# Fitting an antibody Fv to the helices and strand of a Sphingomonadales toxin

This site on a Sphingomonadales toxin posed a mixed chemical problem. Its helices carried arginines and glutamates close to hydrophobic side chains, and a neighbouring strand offered backbone hydrogen bonds. Covering nonpolar surface generally helps binding, but burying nearby charges without partners can cancel the gain.

Toxin sequence: MRDIRLTRAAERDIGDIERFSAAEFGSAATFEYLTGLHEAMAHLRNFPGLGVPRDDLKPDVRSLRYASHRIYYRPMPRGILIQRILHYARQVRREMLDDR

Starting Fv: VH: DVQLQESGPSLVKPSQTLSLTCSVTGDSISSDYWSWIRKFPGNRLEYMGYVDSNGDIYYNPSLKSRISITRDTSKNQYYLDLNSVTTEDTATYYCANYSGTYWGQGTLVTVSA VL: DIVLTQSPATLSVTPGNSVSLSCRASQSIGRNLHWYQQKSHESPRLLIKYADLLLSGIPSRFSGSGSGTDFTLSINSVETEDFGMYFCQQGNSGNPTFGGGTKLEIK

Structure prediction before any mutation:
């Protein structure tokens, strides 16, 4: 079975999104946003090529926009690795994209 | 790499305050959220509360009248005070970051006369 | 409070066989359900966030599924190091809670 894996940084990014959204928009909007975010990651698991190549950052890294954020990920033999989930306006540097 | 270590007394008398320290190394306490969690005899886990990166606090409502979580960024430590303990507060106490990726080893605190 | 009910309380398995552990929430929590492993004399270890997202470094024999109120942790081909306690946790803001745990033990 193909899996979706999170780096520690990506897990922290999702937590930050949840807390910010709950504070600004309430629990119902947060639930909907996180559900859509999860669905976007599931699509990437099924179709790893959906994202745009980001060879400007690192080899094999791709990104996909979901709403106000971009999902940075890398295809893996048995699934995908989500490296970061950052606001789309954020400037991203290669050192922000590790595999741990 | 991030490491957490609990410290404090292993024995506290009923009605006293249980006070614990979590020492954090490998990351600034200001860059994450930090939690206290306890495990009772019989393997039941309870989330006690956390302090966020701004120093704002969440407490489990069941503990809200007797719990205090604070931090000292200059020592890179955060603290638990639990007032008016009873034998039902006997548990292993853990510090952890909020996301649950880093945990201390835990410290057993026994509340007994 | 959101109550998480884990079943069975104890699950005996011969290494090499596969198992599934259940966690049921008292109300819908979407996918905001996380799984931990805790072996004797160790701290909890995070396995899965948000129902089915594995943490980097977790063996691929672990997987999660579910949404809403019913969640499952599956272990394909249980290994001897997998025995111990398994806890689910809902991580919604404001009031995190844990399930009562399932003990996975050697048959």
């Amino acid at each position: 079975m193909r899996d979706i894996r999170l780096t520690r940084a990506a897990e922290r990014d999702i937590g930050d999104i949840e807390r910010f959204s709950a504070a600004e928009f309430g629990s119902a909007a947060t639930f909907e946003y996180l559900t859509g975010l999860h669905e976007a990651m599931a699509h990437l698991r099924n179709f790893p090529g959906l994202g745009v190549p980001r060879d400007d950052l690192k080899p094999d890294v791709r990104s996909l926009r979901y709403a106000s954020h971009r999902i940075y990920y890398r295809p893996m033999p048995r699934g995908i690795l989500i490296q970061r989930i950052l606001h789309y306006a954020r400037q991203v540097r290669r050192e922000m994209l590790d595999d741990r | 790499d991030v490491q957490l270590q609990e410290s404090g007394p292993s024995l506290v008398k009923p009605s006293q305050t249980l006070s614990l320290t979590c020492s954090v190394t490998g990351d600034s306490i200001s860059s994450d959220y930090w939690s206290w969690i306890r495990k009772f005899p019989g393997n039941r886990l309870e989330y006690m509360g956390y302090v966020d990166s701004n120093g704002d606090i969440y407490y489990n409502p069941s503990l809200k009248s007797r719990i205090s979580i604070t931090r000292d960024t200059s020592k890179n430590q955060y603290y638990l005070d639990l007032n008016s303990v009873t034998t039902e507060d006997t548990a292993t106490y853990y510090c952890a970051n909020y996301s649950g990726t880093y945990w201390g080893q835990g410290t057993l605190v026994t509340v007994s006369a | 409070d959101i109550v998480l009910t884990q079943s069975p309380a104890t699950l005996s398995v011969t290494p090499g066989n596969s198992v599934s552990l259940s966690c049921r929430a008292s109300q819908s929590i979407g996918r905001n359900l996380h799984w931990y492993q805790q072996k004797s004399h160790e701290s909890p270890r995070l396995l899965i966030k948000y129902a089915d997202l594995l943490l980097s470094g977790i063996p691929s024999r672990f997987s999660g599924s579910g949404s809403g109120t019913d969640f499952t942790l599956s272990i394909n081909s249980v290994e001897t190091e997998d025995f111990g306690m398994y806890f689910c946790q809902q991580g919604n803001s404001g009031n995190p809670t844990f399930g009562g745990g399932t003990k996975l033990e050697i048959k």

All structures and binding effects described here were computed, and none were measured. Antibody residues carry H: or L: for the heavy or light chain, toxin residues have no prefix, and numbering is sequential along each chain.

## Trial 1

The starting design, the first running best, received H:Y98W + L:G30M + L:K49L + L:L54D. H:Y98 had rested against R19, L:G30 had grazed F31, L:K49 had paired with E11, and L:L54 had lain along the strand against R5.

The variant was predicted to bind far more weakly. H:W98 added contact with E18 and L:M30 leaned on F31, but L:L49 lost the E11 salt bridge and L:D54 sat near the like-charged D3. Both charge changes were plausible culprits, though neither was isolated.

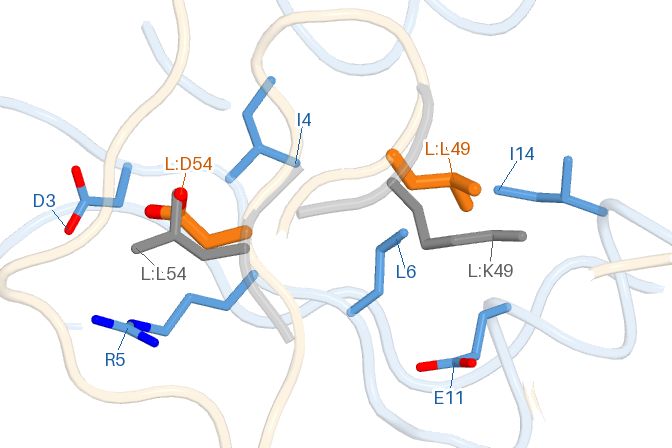
L:L54D and L:K49L near D3, R5 and E11, with old side chains gray, new ones orange and toxin residues blue. The close-ups each come from a single predicted structure, whose polar contacts are dashed; a bond that most other predictions lack is treated as absent in the text.

## Trial 2

L:D52I replaced a CDR-L2 aspartate that touched and hydrogen-bonded to H38. It was expected to reduce affinity sharply. The complex could not be modelled reliably, so blaming the missing hydrogen bond remained a guess.

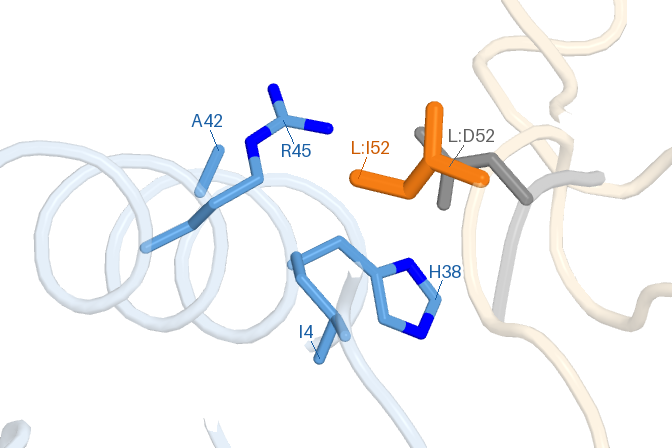
L:D52I with toxin I4, H38, A42 and R45.

## Trial 3

H:D32N + H:Y98K + L:L53R + L:S93N changed, respectively, a salt bridge to R12, a contact with R19, a leucine nestled against I4, L6 and M41, and a faint contact with E18.

Much weaker binding was predicted, with no dependable structure. Putting arginine among nonpolar side chains may have been costly, but the mutations could not be separated.

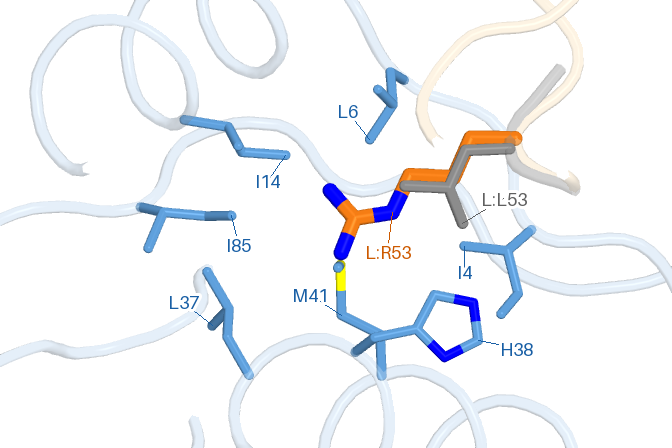
L:L53R laid onto the earlier design's pose, near toxin I4, L6 and M41.

## Trial 4

L:L54Y altered the leucine that touched R5 and shared backbone hydrogen bonds with I4 and L6. The design was predicted to bind more weakly. Tyrosine preserved those interactions and also reached D3, so the contacts did not explain the loss.

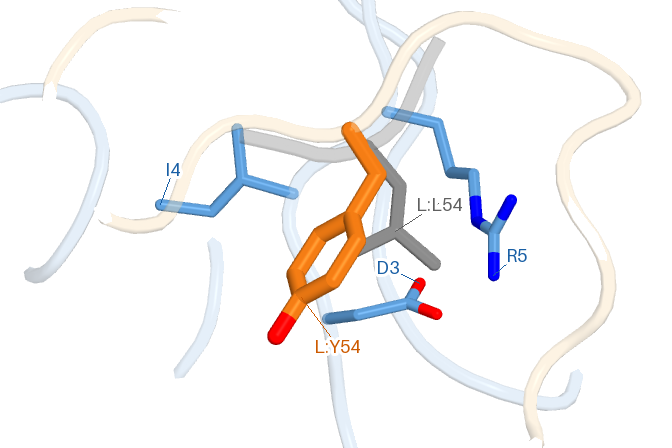
L:L54Y beside toxin D3, I4 and R5.

## Trial 5

H:Y33D replaced a CDR-H1 tyrosine that lay against R19 and hydrogen-bonded to it. This mutation was expected to enhance affinity and entered the running best. Aspartate formed a salt bridge with R19, suggesting that this helical arginine preferred a countercharge here to an aromatic ring.

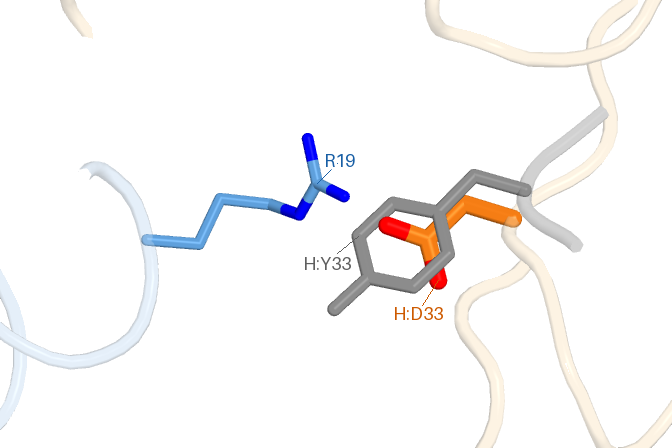
H:Y33D beside toxin R19.

## Trial 6

L:G30K added a side chain where a CDR-L1 glycine had only brushed F31. The prediction was for far weaker binding. Lysine settled against F31, which gave no obvious reason for the drop. Glycine's backbone freedom may have mattered in this version of the loop.

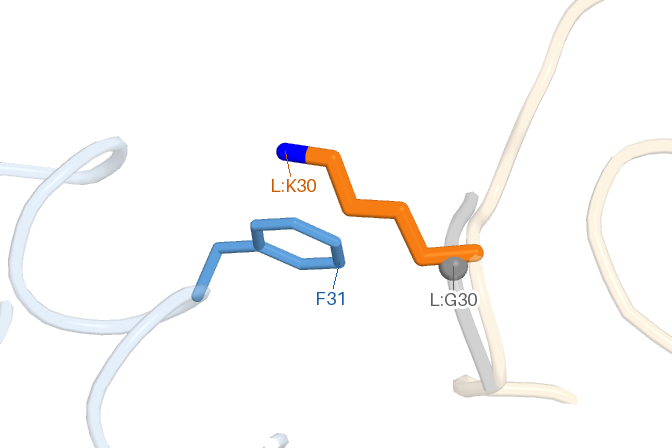
L:G30K beside toxin F31.

## Trial 7

L:L53F enlarged a leucine that now contacted I4, L6 and H38. It was expected to reduce affinity greatly. Phenylalanine kept those neighbours and added M41, while L:D52 gained a salt bridge to R45. However, the H:D1 bridge to R100 and the L:Y50 hydrogen bond to E18 disappeared, so accommodating the ring may have disturbed the wider interface.

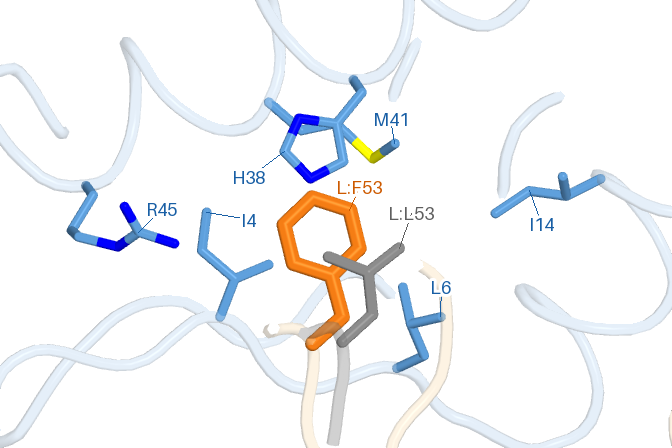
L:L53F among toxin I4, L6, H38 and M41.

## Trial 8

L:S56D changed a serine that paired its backbone with L6, hydrogen-bonded to the backbone of D99 and touched R100. Weaker binding was predicted. Aspartate retained the L6 bond and met L81, but lost D99 and R100, and H:D1 also lost R100. A small, neutral hydroxyl probably suited the toxin's tail better.

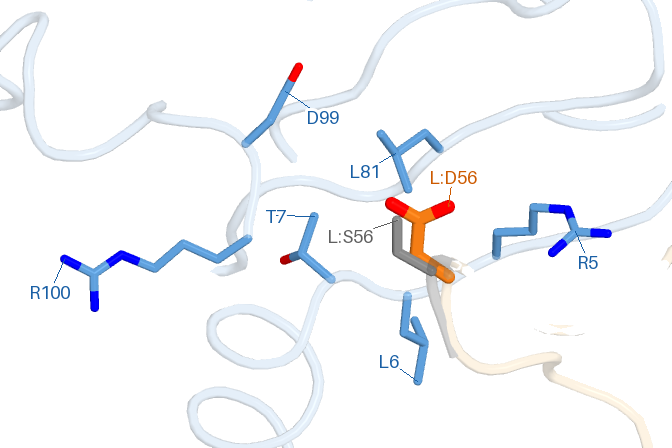
L:S56D with toxin L6, L81, D99 and R100.

## Trial 9

Next came H:D32Y + L:Y50E + L:L54Y + L:S56T. H:D32 had paired with R12, L:Y50 had touched I14 and hydrogen-bonded to E18, and the other two had held the strand.

The combination was expected to reduce affinity severely and yielded no trustworthy binding geometry. L:L54Y had already been unfavorable alone, and a glutamate near E18 may have added repulsion.

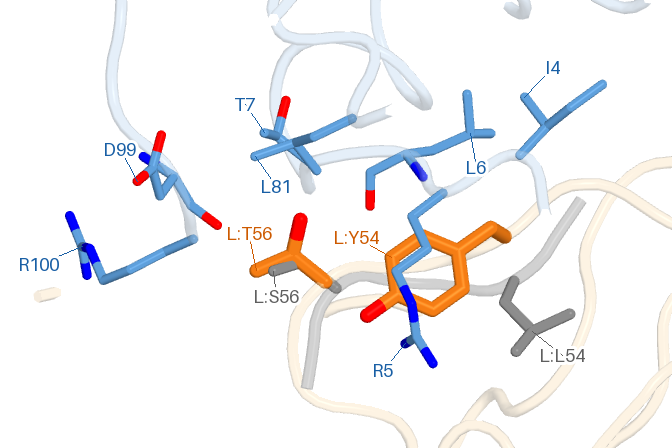
L:S56T and L:L54Y laid onto the earlier design's pose, near toxin R5, L6 and D99.

## Trial 10

H:Y98K, this time alone, replaced the CDR-H3 tyrosine resting on R19. The variant was predicted to bind more tightly and became the running best, retaining H:Y33D. Lysine made no persistent toxin contact, leaving the gain unexplained. Still, it showed that a poor combination such as trial 3 could contain a useful mutation.

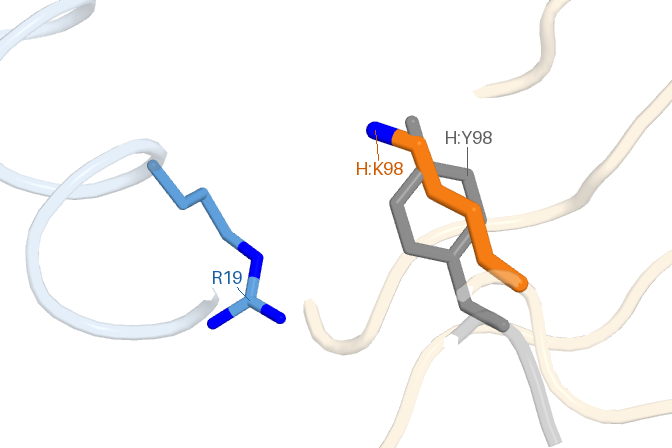
H:Y98K with toxin R19.

## Trial 11

L:D52I was applied to the updated running best, where the aspartate still hydrogen-bonded to H38. Again, much weaker binding was predicted. Isoleucine reached I4 and A42, and L:R31 paired with E39, but salt bridges from H:D1 to R100, H:D32 to R12 and L:K49 to E11 vanished. The polar losses apparently outweighed the gains in this setting.

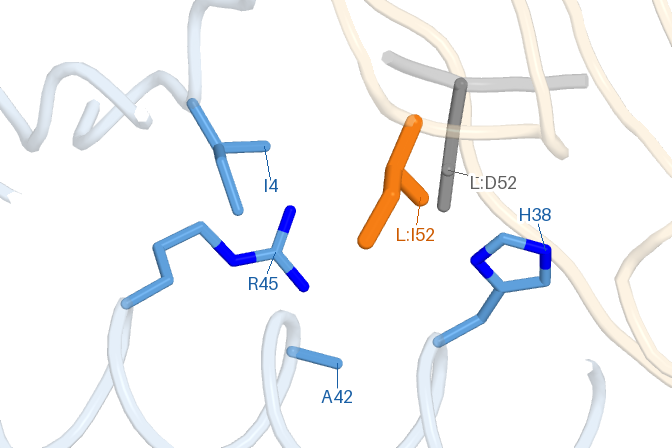
L:D52I among toxin I4, H38, A42 and R45.

## Trial 12

This trial combined H:S53V + H:S99G + L:Y50M + L:G91Y. H:S53 had skimmed R19, H:S99 had hydrogen-bonded to E11, L:Y50 had engaged I14 and E18, and L:G91 had lacked a lasting toxin partner.

Predicted affinity was essentially unchanged, so the running best stayed. H:V53 pressed against R19 and L:M50 against I14 and H38, while L:Y91 found no stable contact. Extra packing may have offset the lost hydrogen bonds to E11 and E18.

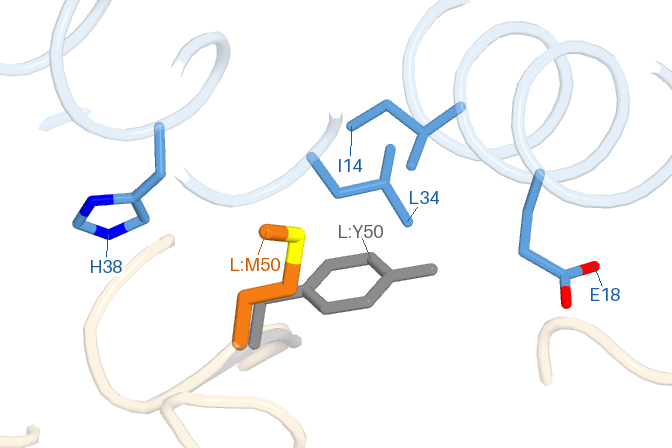
L:Y50M with toxin I14, E18, L34 and H38.

## Trial 13

L:G30K + L:N32W + L:D52I + L:L53F changed two loops together. L:G30 and L:N32 had made only glancing contact with F31 and E18, respectively. L:D52 had hydrogen-bonded to H38, and L:L53 had touched I4, L6 and H38.

The set was expected to enhance affinity, and all four mutations were carried forward. L:W32 lay across F31, L34 and H38 and hydrogen-bonded to T35, which L:K30 also touched. L:I52 met I4 and A42, while L:F53 covered I4, L6, M41 and A42. H:K98 gained a salt bridge to E18 and H:D32 switched from R12 to R19, although H:D1 lost R100 and H:S99 lost its hydrogen bond to E11.

Three of these mutations had each been strongly unfavorable alone. Together with tryptophan, they may have formed a hydrophobic surface that fitted a slightly shifted interface. L:N32W was never tested alone, so it could not take the credit.

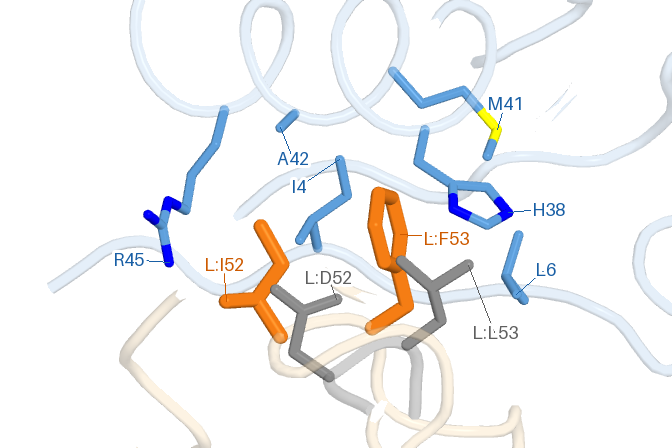
L:L53F and L:D52I with toxin I4, L6, M41 and A42.

## Trial 14

L:F53I removed the ring contacting I4, L6, M41 and A42. This design was predicted to bind more weakly. Isoleucine gained R5 but lost A42, and L:Y50 lost its contacts with L6 and E11. The shorter, branched side chain probably bridged strand and helix less well in this remodelled interface.

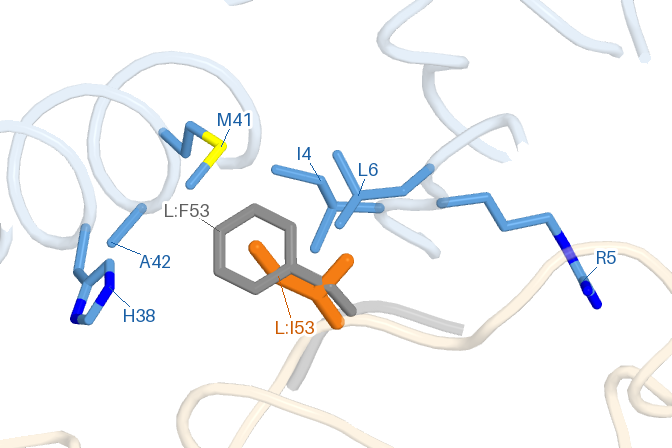
L:F53I among toxin I4, R5, L6, M41 and A42.

## Trial 15

In H:D27G + H:D33S + L:L55A + L:S93N, the two aspartates had formed salt bridges with R12 and R19, respectively. L:L55 had bonded to R5 through its backbone, and L:S93 had made no consistent toxin contact.

The mutations were expected to reduce affinity substantially. Both bridges disappeared, L:A55 merely grazed R5, L6 and E11, and L:N93 brushed F31. E11 also lost its bonds to L:K49 and L:Y50, while gaining one to the L:S56 backbone. Lost charge pairing was a likely cause, though no single mutation could be blamed.

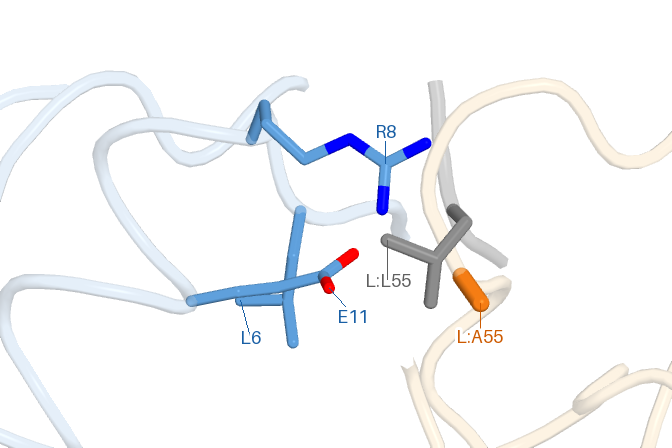
L:L55A with toxin L6, R8 and E11.

## Trial 16

H:D32E lengthened the aspartate paired with R19. The variant was predicted to bind about as tightly and was not kept. Glutamate reached both R12 and R19, but its greater flexibility may have cancelled the benefit.

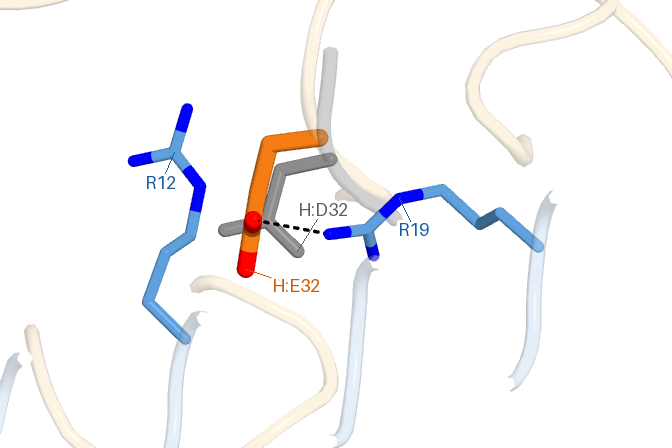
H:D32E with toxin R12 and R19.

## Trial 17

H:D27E extended the aspartate paired with R12. No appreciable change in affinity was expected, and the running best stood. Glutamate preserved the salt bridge, suggesting that either length could deliver the charge.

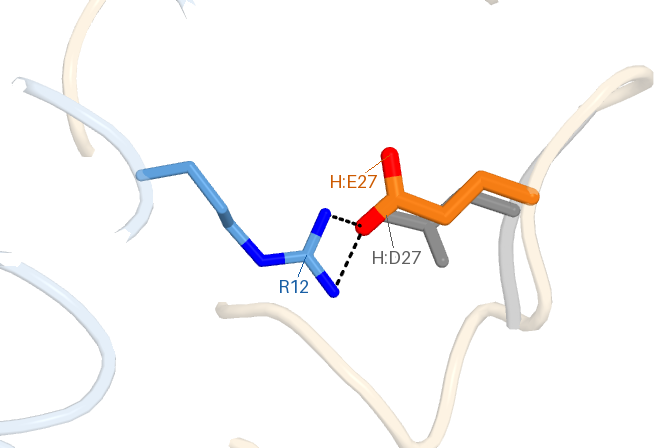
H:D27E beside toxin R12.

## The resulting design

The overall best came from trial 13 and carried H:Y33D + H:Y98K + L:G30K + L:N32W + L:D52I + L:L53F. It was predicted to bind far more tightly than the start, with a confidently modelled interface.

Final Fv: VH: DVQLQESGPSLVKPSQTLSLTCSVTGDSISSDDWSWIRKFPGNRLEYMGYVDSNGDIYYNPSLKSRISITRDTSKNQYYLDLNSVTTEDTATYYCANKSGTYWGQGTLVTVSA VL: DIVLTQSPATLSVTPGNSVSLSCRASQSIKRWLHWYQQKSHESPRLLIKYAIFLLSGIPSRFSGSGSGTDFTLSINSVETEDFGMYFCQQGNSGNPTFGGGTKLEIK

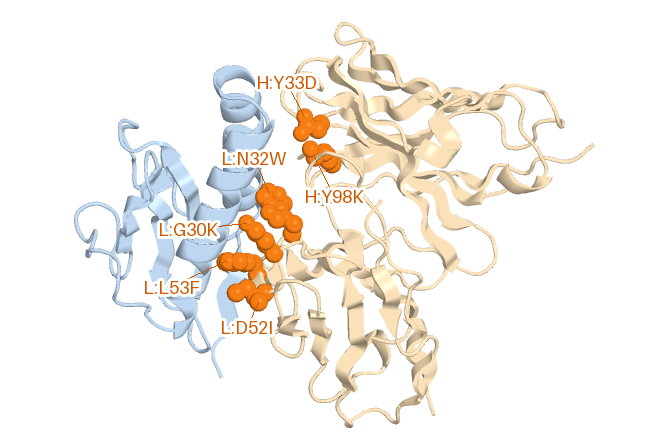
The whole final complex, with the toxin pale blue, the Fv pale orange and side chains that differ from the start as orange spheres.

## What the predictions favored

On the charged helix, the predictions favored complementary charges: acids at H:27, H:32 and H:33 facing R12 and R19, and lysines at L:49 and H:98 facing E11 and, in the final design, E18. Aspartate and glutamate served about equally at H:27 and H:32.

Along the strand, they favored backbone pairing with I4 and L6, keeping leucine at L:54 and serine at L:56. Across the surface from F31 to A42 and the adjoining strand, they favored L:K30 with the bulky hydrophobic L:W32, L:I52 and L:F53, introduced as a group.

The changes to avoid were L:G30K, L:D52I or L:L53F alone, isoleucine in place of L:F53, tyrosine at L:54 and aspartate at L:56. Less certainly, because they appeared only in combinations, the predictions also disfavored removing the heavy-chain acids or L:K49, and placing charges at L:50, L:53 or L:54.